# Reading a minibinder interface, swap by swap

The target is an archaeal coenzyme Q-binding protein COQ10 START domain-containing protein, or possibly one domain of it: MAVYERTTRVRAPFEEVWEFHATTDGLVALTPNWLGLKVEEVTGPDGEPDPAELVEGSEIQLSLRPFGVGPRRRTKSVIVERREQDGTAFFRDRMVEGPFSEWLHTHAFYAGEDDTIVRDRVEYELPGGAPGRLAARAMVVGMAPMFRYRHRRTRELLED

The starting design is a 94-residue minibinder: MTLEEAKRELVEFFRGRGAALVKEFLRFLLDEDDDADDETIRSASGFLRNVADLLDPGRFLDAARDFARESGEIGIETTREFARDILDELEADD

Predicted starting complex, target first:
């Protein structure tokens, strides 16, 4: 089990930052072009298509084509936990279809005086088999530039 | 395998294969910003190598392995220069 973690401060109100991240539009806006993201399907916990907000039981099917080369690679994630209390909020998604044996991503938000602390934490485990292992390794080394982009983009979109 | 040889292999692989997105990625990586850090720069070189290895492992195997090992041991300024040289080569095709 390995962990990746990155934290930033966004000079924007907590509610604005939190609400932005809890949507499919936020996911798309915060993903860099070089990953070739395509949202294949998003469903709510009762199977309803295109929910306005991602809640526990929401399923998110994505595909990536890094740098636009090679085959498009699909993943499926599920929101397994969402909580909001007194200036702190988080949600967690688990990869249920994809190259990792384990993948739990915690999106955490903490209200500051004039800003919001945004923390991304990924707990993951690589698969033992060769074809899945190569794809997982590429995703692991791509996390740092991806989360740097995500955090910078959050500031660009939400700060004055 | 040398750093110069690895550079040539990556440029050749991406020339004509997603060069536009690689250039966008490298421009982002090299952009002067207070949030740029050594981890991100170092990981970006590994990311490019791992993507190339994933797509053509037999062709890239020896060169990419040696580069990945060495990039973990080289300094950040050398890594930044490596990324800039790749970007410059890909932009020269424009």
């Amino acid at each position: 089990m390995a962990v990746y973690e990155r934290t930033t401060r966004v000079r924007a109100p907590f509610e604005e930052v939190w609400e932005f991240h809890a949507t499919t539009d936020g996911l798309v806006a915060l993903t860099p072009n070089w990953l070739g993201l395509k949202v294949e399907e998003v469903t709510g916990p009762d199977g309803e298509p295109d929910p306005a907000e991602l809640v526990e039981g929401s399923e998110i099917q994505l595909s990536l084509r890094p740098f636009g080369v090679g085959p498009r690679r699909r993943t499926k994630s599920v929101i397994v936990e969402r909580r909001e209390q007194d200036g702190t909020a988080f949600f967690r998604d688990r990869m249920v279809e994809g190259p990792f044996s384990e993948w739990l991503h915690t999106h955490a938000f903490y209200a500051g005086e004039d800003d919001t602390i945004v923390r991304d934490r990924v707990e993951y485990e690589l698969p033992g088999g060769a074809p899945g292992r190569l794809a997982a390794r590429a995703m692991v080394v791509g996390m740092a530039p991806m989360f740097r982009y995500r955090h910078r983009r959050t500031r660009e979109l939400l700060e004055d | 395998m040398t750093l110069e040889e690895a550079k040539r292999e990556l440029v050749e692989f991406f020339r004509g294969r997603g060069a536009a997105l690689v250039k966008e990625f490298l421009r982002f990586l090299l952009d002067e910003d207070d949030d740029a850090d050594d981890e991100t720069i170092r990981s970006a070189s590994g990311f490019l190598r791992n993507v190339a290895d994933l797509l053509d492992p037999g062709r890239f195997l020896d060169a990419a392995r040696d580069f990945a090992r060495e990039s973990g041991e080289i300094g950040i300024e050398t890594t930044r220069e490596f990324a800039r040289d790749i970007l410059d080569e890909l932009e020269a095709d424009d």

The site on the target combines a loop running from Pro66 to Pro71, a helical patch around Trp34, and a helical stretch carrying Ala138, Val141, Gly142 and Pro145. This largely nonpolar surface is bordered by the positive charges of Arg6, Arg148 and Arg152.

All structures and binding effects here are computational predictions, with no experimental measurements behind them. Each candidate makes one or more swaps in the running best binder and is compared with it.

## The arginine border and the third helix

Q: Binder Leu29, in the second helix, only grazes target Arg148. Does Leu29 to Val leave binding intact?

A: Yes, and it greatly improves predicted binding. Val29 forms a backbone hydrogen bond with target Arg148, perhaps because the shorter side chain lets the arginine approach. The swap is carried forward.

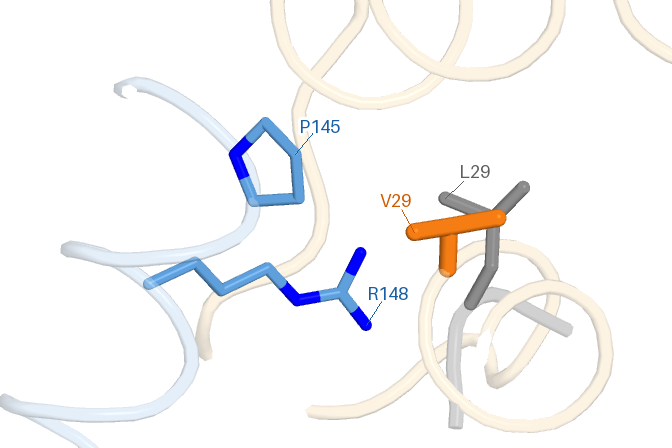
Leu29 to Val beside target Pro145 and Arg148, with the old side chain gray, the new one orange and target residues blue. Throughout, dashed lines are the polar contacts of just the one model drawn; only those that persist from model to model count as bonds in the text.

Q: Binder Asn50, in the third helix, rests against target Ala138. Could you say whether Asn50 to Asp is a favourable change?

A: It is predicted to be neutral. Asp50 keeps that contact and adds packing and a salt bridge with target Arg137. Competition from water may make the charge pair worth little. Asn50 stays.

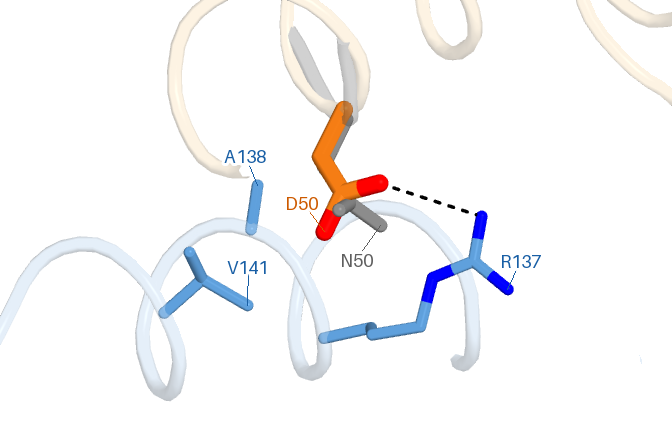
Asn50 to Asp, with target Arg137, Ala138 and Val141.

Q: In the binder's third helix, Ser43 hydrogen-bonds to the backbone of target Val141 and touches Pro145, while Val51 meets target Pro66 and Phe67. Does a candidate with Ser43 to Ile and Val51 to Asn gain or lose affinity?

A: It loses a great deal of predicted affinity and is set aside. Ile43 touches both of serine's partners but lacks the hydrogen bond, and Asn51 makes no lasting contact. A polar amide probably suits this greasy patch poorly, though either swap could be responsible.

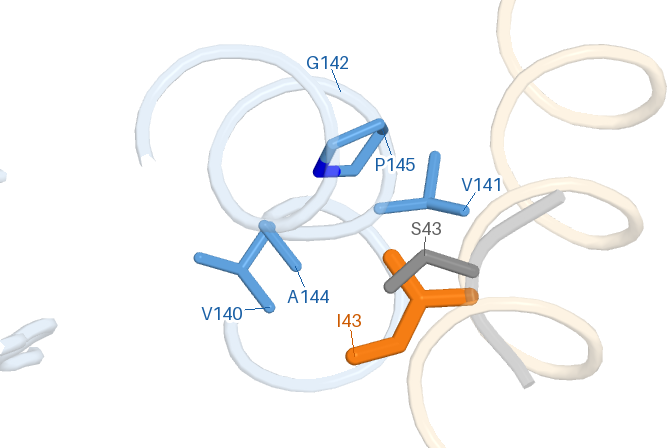
Ser43 to Ile, with target residues including Val141 and Pro145.

Q: On the same helix, binder Phe47 nestles among target Leu35, Phe67, Ala138, Val141 and Gly142, and binder Val51 touches target Pro66 and Phe67. Suppose Phe47 to Tyr and Val51 to Leu were present. Would this become a poorer binder?

A: Yes, a far poorer one in the prediction, so neither swap is kept. Leu51 retains valine's partners, but Tyr47 loses target Leu35 and Val141. Binder Phe14 and Arg17 also lose contact with the target loop, and Val29 loses its hydrogen bond. The added bulk may disturb how the binder sits.

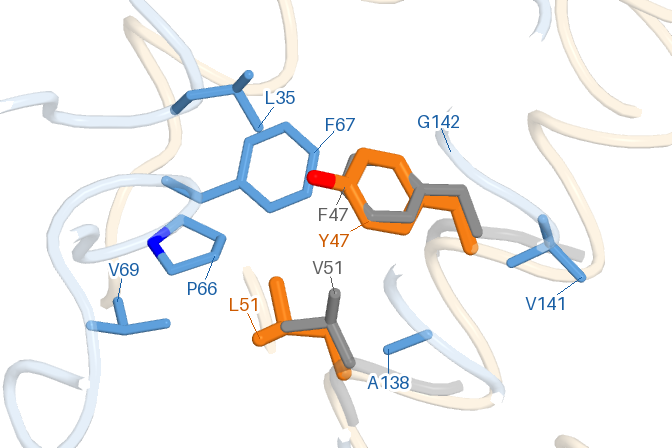
Phe47 to Tyr and Val51 to Leu, with target residues including Leu35, Pro66, Phe67 and Val141.

Q: Binder Asp35, in a loop, has a backbone hydrogen bond with target Arg6, touches Arg148 and pairs with Arg155. Binder Asp53, in the third helix, just brushes target Leu134. Does combining Asp35 to Pro with Asp53 to Ala impair binding?

A: No, it improves computed binding by a large margin, and both swaps join the running best. Pro35 makes a backbone hydrogen bond with target Arg148, as does binder Asp34, which also gains salt bridges to target Arg148 and Arg152. These replace the links from binder Val29, Asp31 and Asp33 to Arg148. Ala53 remains at the fringe. Proline may hold the loop in a useful shape, but its effect cannot be separated from the alanine's.

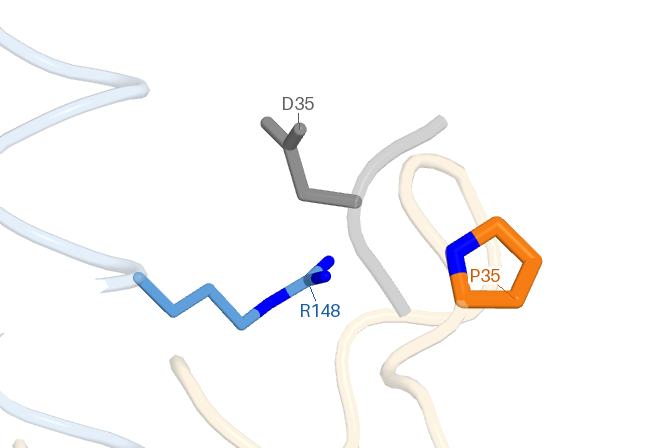
Asp35 to Pro near target Arg148, with the old binder laid onto the new pose.

## Around the rim of the interface

Q: Binder Leu21, in the second helix, lies against target Asn33, Trp34 and Phe67. Binder Glu39, in the third, touches target Tyr4 and Ala144 and pairs with Arg6. With Leu21 to Arg and Glu39 to Leu, would the complex be more or less stable?

A: About equally stable, as modelled. Both new residues keep the old packing partners, although the salt bridge goes, as does the hydrogen bond from binder Glu24 to target Asn33. Arginine's long hydrocarbon stem probably stands in for leucine. The running best is unchanged.

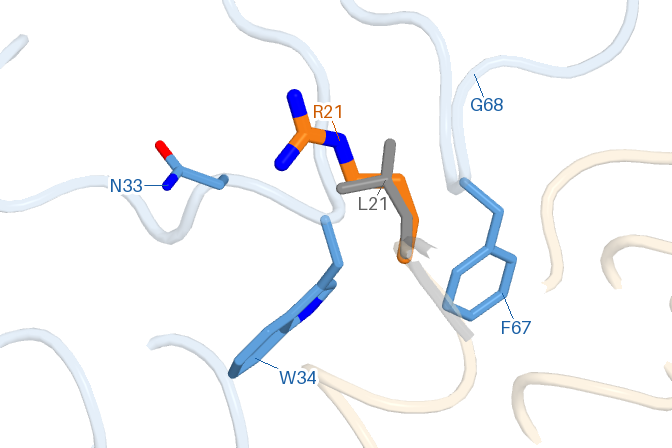
Leu21 to Arg, with target Asn33, Trp34, Phe67 and Gly68.

Q: Binder Leu55, late in the third helix, leans on target Val69. Does Leu55 to Val leave binding intact?

A: Yes, predicted binding is essentially untouched. Val55 reaches target Val69 and Gly70, suggesting that a smaller nonpolar side chain is enough here. Leu55 is retained.

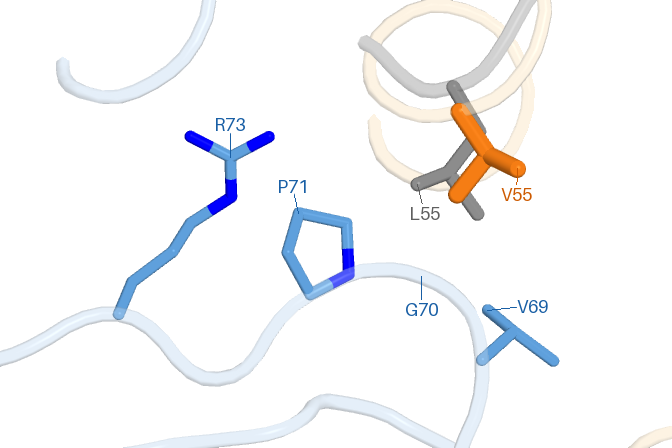
Leu55 to Val, with target Val69, Gly70, Pro71 and Arg73.

Q: Binder Leu21 contacts target Asn33, Trp34 and Phe67, while Leu54, in the binder's third helix, contacts target Arg73, Leu134 and Ala135. Is Leu21 to Tyr together with Leu54 to Asp a favourable change?

A: It is computed to be neither favourable nor harmful. Tyr21 adds target Gly68 to its neighbours. Asp54 forms a salt bridge with target Arg73 and a hydrogen bond to the backbone of Ala135, which may only repay the cost of drawing a charge out of water. Neither swap is adopted.

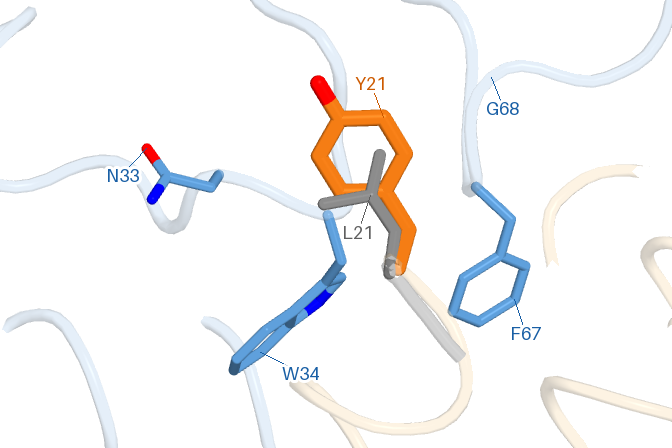
Leu21 to Tyr, with target Asn33, Trp34, Phe67 and Gly68.

Q: Ser45 and Arg49, in the binder's third helix, have no persistent contact with the target. Tell me whether the candidate with Ser45 to Ala and Arg49 to Ile gains or loses affinity.

A: It gains predicted affinity and becomes the running best. Neither new residue engages the target, and binder Ser43 loses its hold on target Val141 and Pro145, so the contacts do not explain the gain. Alanine may steady the helix, or removing the arginine may ease repulsion from target Arg137, which lies near it in the starting design.

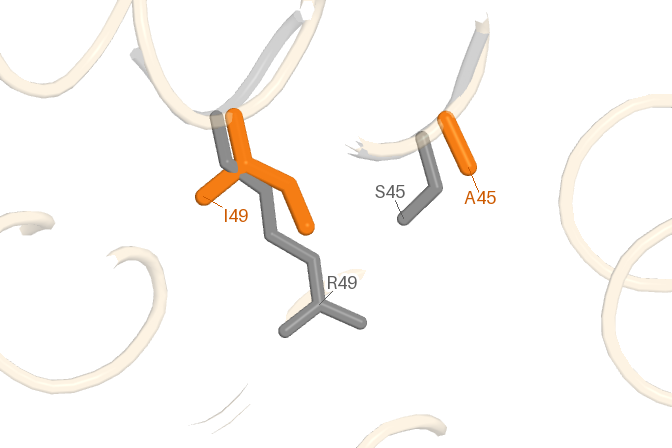
Ser45 to Ala and Arg49 to Ile, with no target residue close enough to be drawn.

Q: Binder Asp37, in the loop before the third helix, forms a salt bridge with target Arg148. Suppose Asp37 to Glu were present. Would this be a poorer binder?

A: No, it is expected to be about as good as before. The longer Glu37 reaches both target Arg6 and Arg148, but binder Glu39 loses its own bridge to Arg6, so the changes may cancel. Asp37 stays.

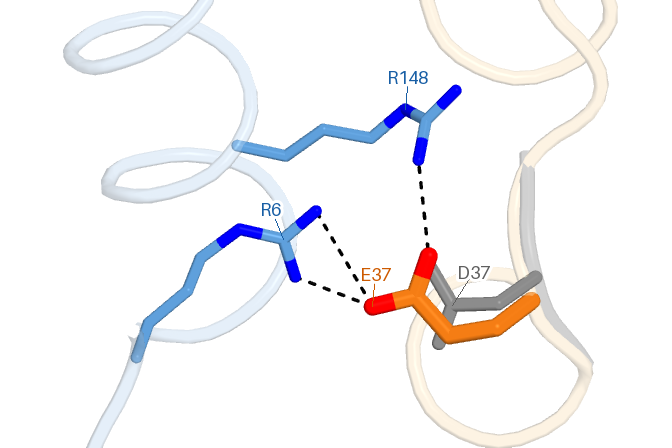
Asp37 to Glu, with target Arg6 and Arg148.

## The surface around target Trp34 and Phe67

Q: Binder Phe25, in the second helix, sits against target Trp34, Phe67 and Pro145. Binder Thr40, in the third, touches target Pro145 and Arg148. Does Phe25 to Lys with Thr40 to Val impair binding?

A: Yes, predicted binding is severely impaired, and the candidate is dropped. Lys25 keeps only target Trp34 and Val40 only target Pro145. Binder Asp37 loses its salt bridge, and binder Phe47 parts from target Val141. Trading an aromatic ring for a charge in nonpolar surroundings is a likely cause, though Val40 may contribute.

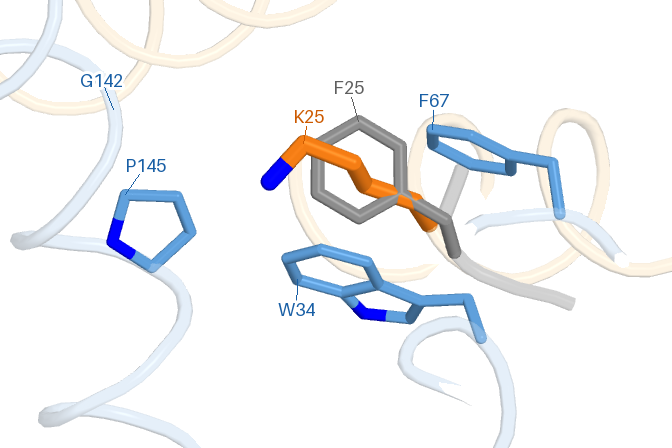
Phe25 to Lys, with target Trp34, Phe67, Gly142 and Pro145.

Q: Binder Phe28, also in the second helix, contacts target Trp34, Arg148, Tyr149 and Arg152. If Phe28 to Ile went in, would the complex be more or less stable?

A: The modelled complex is about equally stable. Ile28 still touches target Trp34 and Tyr149 and makes a backbone hydrogen bond with Arg148, while binder Pro35, Asp37 and Glu39 lose polar links. Nonpolar bulk may matter more here than the ring itself. Phe28 remains.

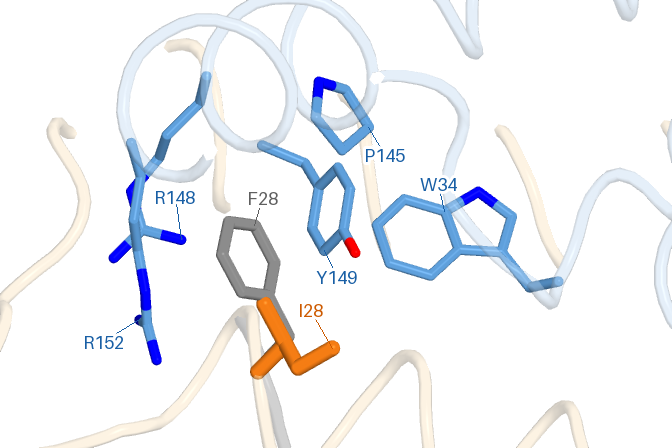
Phe28 to Ile, with target Trp34, Pro145, Arg148, Tyr149 and Arg152.

Q: Binder Asp37 pairs with target Arg148, and binder Phe47 spans target Leu35, Phe67, Ala138, Val141 and Gly142. Do Asp37 to Ser and Phe47 to Ile leave binding intact?

A: No, they impair predicted binding and are not kept. Ser37 hardly reaches the arginine, Ile47 holds only target Phe67 and Gly142, and binder Val51 loses target Pro66, although binder Ser43 regains its contacts. An underfilled hollow, the missing salt bridge or both could account for the decline.

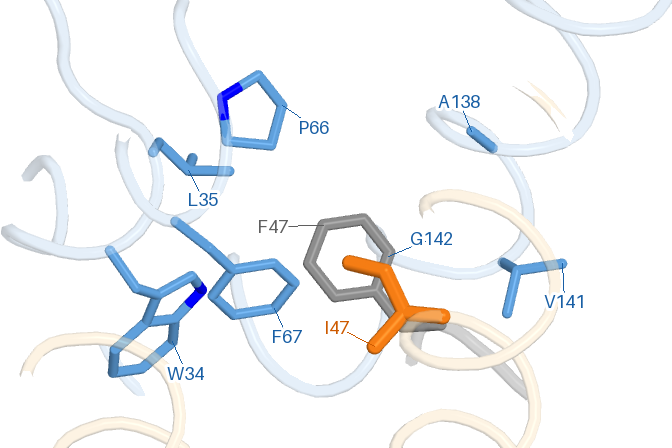
Phe47 to Ile, with target residues including Leu35, Phe67, Ala138, Val141 and Gly142.

Q: In the running best, binder Leu55 lies along target Val69 and Gly70. Could you say whether Leu55 to Phe is favourable?

A: The prediction is neutral. Phe55 has the same partners, and binder Phe13 and Phe14 gain contact with target Val69. Taken with the valine result, this suggests a position with room for side chains of different sizes. Leu55 stays.

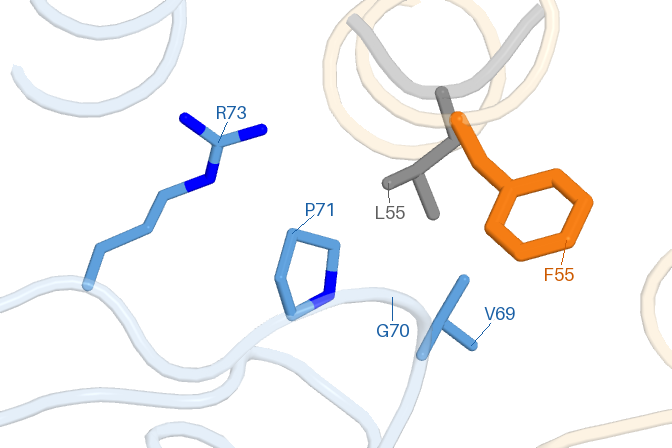
Leu55 to Phe, with target Val69, Gly70, Pro71 and Arg73.

Q: Binder Leu21 touches target Asn33, Trp34 and Phe67. Tell me whether Leu21 to Ala gains or loses affinity.

A: Neither; predicted affinity is about unchanged, and Leu21 is retained. Ala21 gives up target Asn33 but still meets both aromatic residues. Since candidates carrying arginine or tyrosine here also hold level, this side chain probably contributes little.

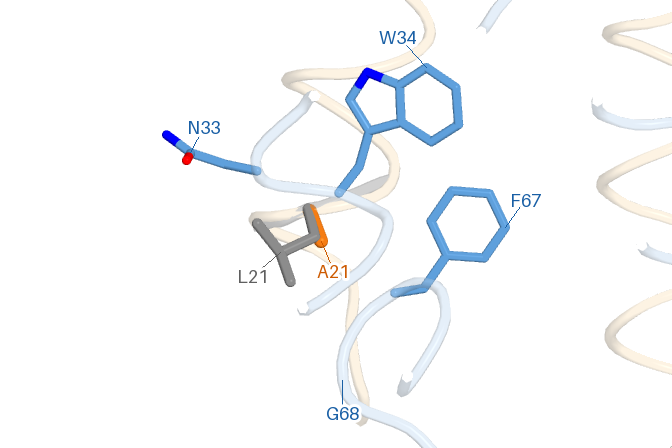
Leu21 to Ala, with target Asn33, Trp34, Phe67 and Gly68.

Q: Binder Phe47 still sits among target Leu35, Phe67, Ala138, Val141 and Gly142. Suppose Phe47 to Tyr were the only swap. Would the binder be poorer?

A: No, it is predicted to be about as good, and Phe47 stays. Tyr47 loses only target Leu35, so the ring appears to serve much as before. This points to Val51 to Leu, or the combination, as the source of the earlier large loss, although the running best has changed in between.

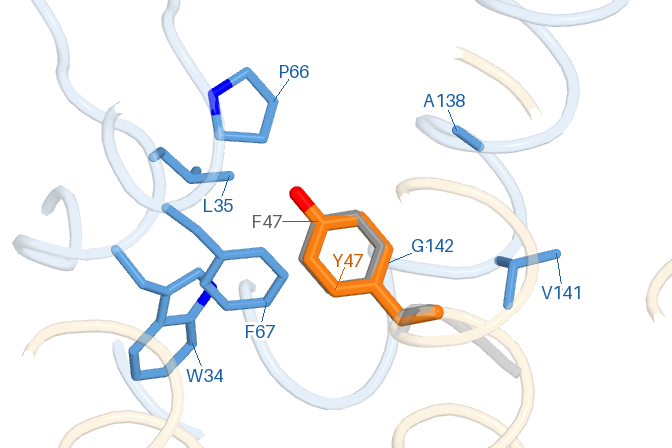
Phe47 to Tyr, with target residues including Leu35, Phe67, Ala138, Val141 and Gly142.

## The interface as a whole

The overall best carries Leu29 to Val, Asp35 to Pro, Ser45 to Ala, Arg49 to Ile and Asp53 to Ala. It is predicted to bind far better than the starting design, and its interface is modelled with confidence.

Its sequence is: MTLEEAKRELVEFFRGRGAALVKEFLRFVLDEDDPADDETIRSAAGFLINVAALLDPGRFLDAARDFARESGEIGIETTREFARDILDELEADD

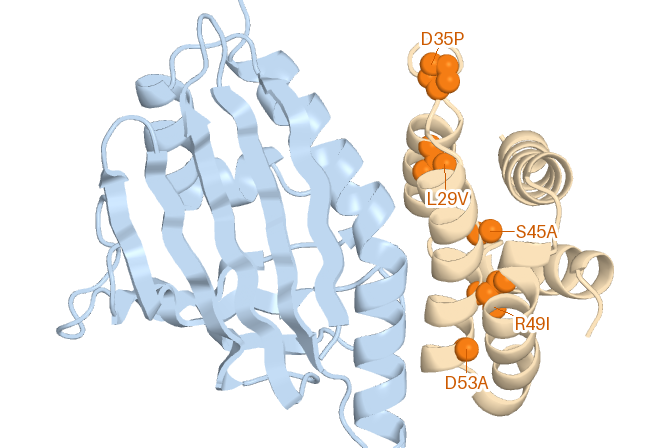
The whole final complex, with the target pale blue, the binder pale orange and side chains that differ from the start as orange spheres.

The predictions favour a nonpolar centre, with binder Phe25, Phe47 and Val51 gathered around target Phe67. They support an aromatic ring at binder position 25, phenylalanine or tyrosine at 47, and compact valine at 51, though much of that evidence comes from paired swaps.

Beside target Arg148 and Arg152, they favour binder Val29 and a loop offering backbone hydrogen bonds and acidic side chains. Binder Pro35 with Ala53 helps as a pair, as does Ala45 with Ile49. There is more freedom at binder position 21, which accepts varied chemistry, and at 28 and 55, which accept the other nonpolar residues tried. New salt bridges from binder positions 37, 50 or 54 bring no clear predicted gain.

The predictions argue against the combinations that disturb the centre: those placing a charge at binder position 25, a polar or larger side chain at 51, or a smaller, branched one at 47.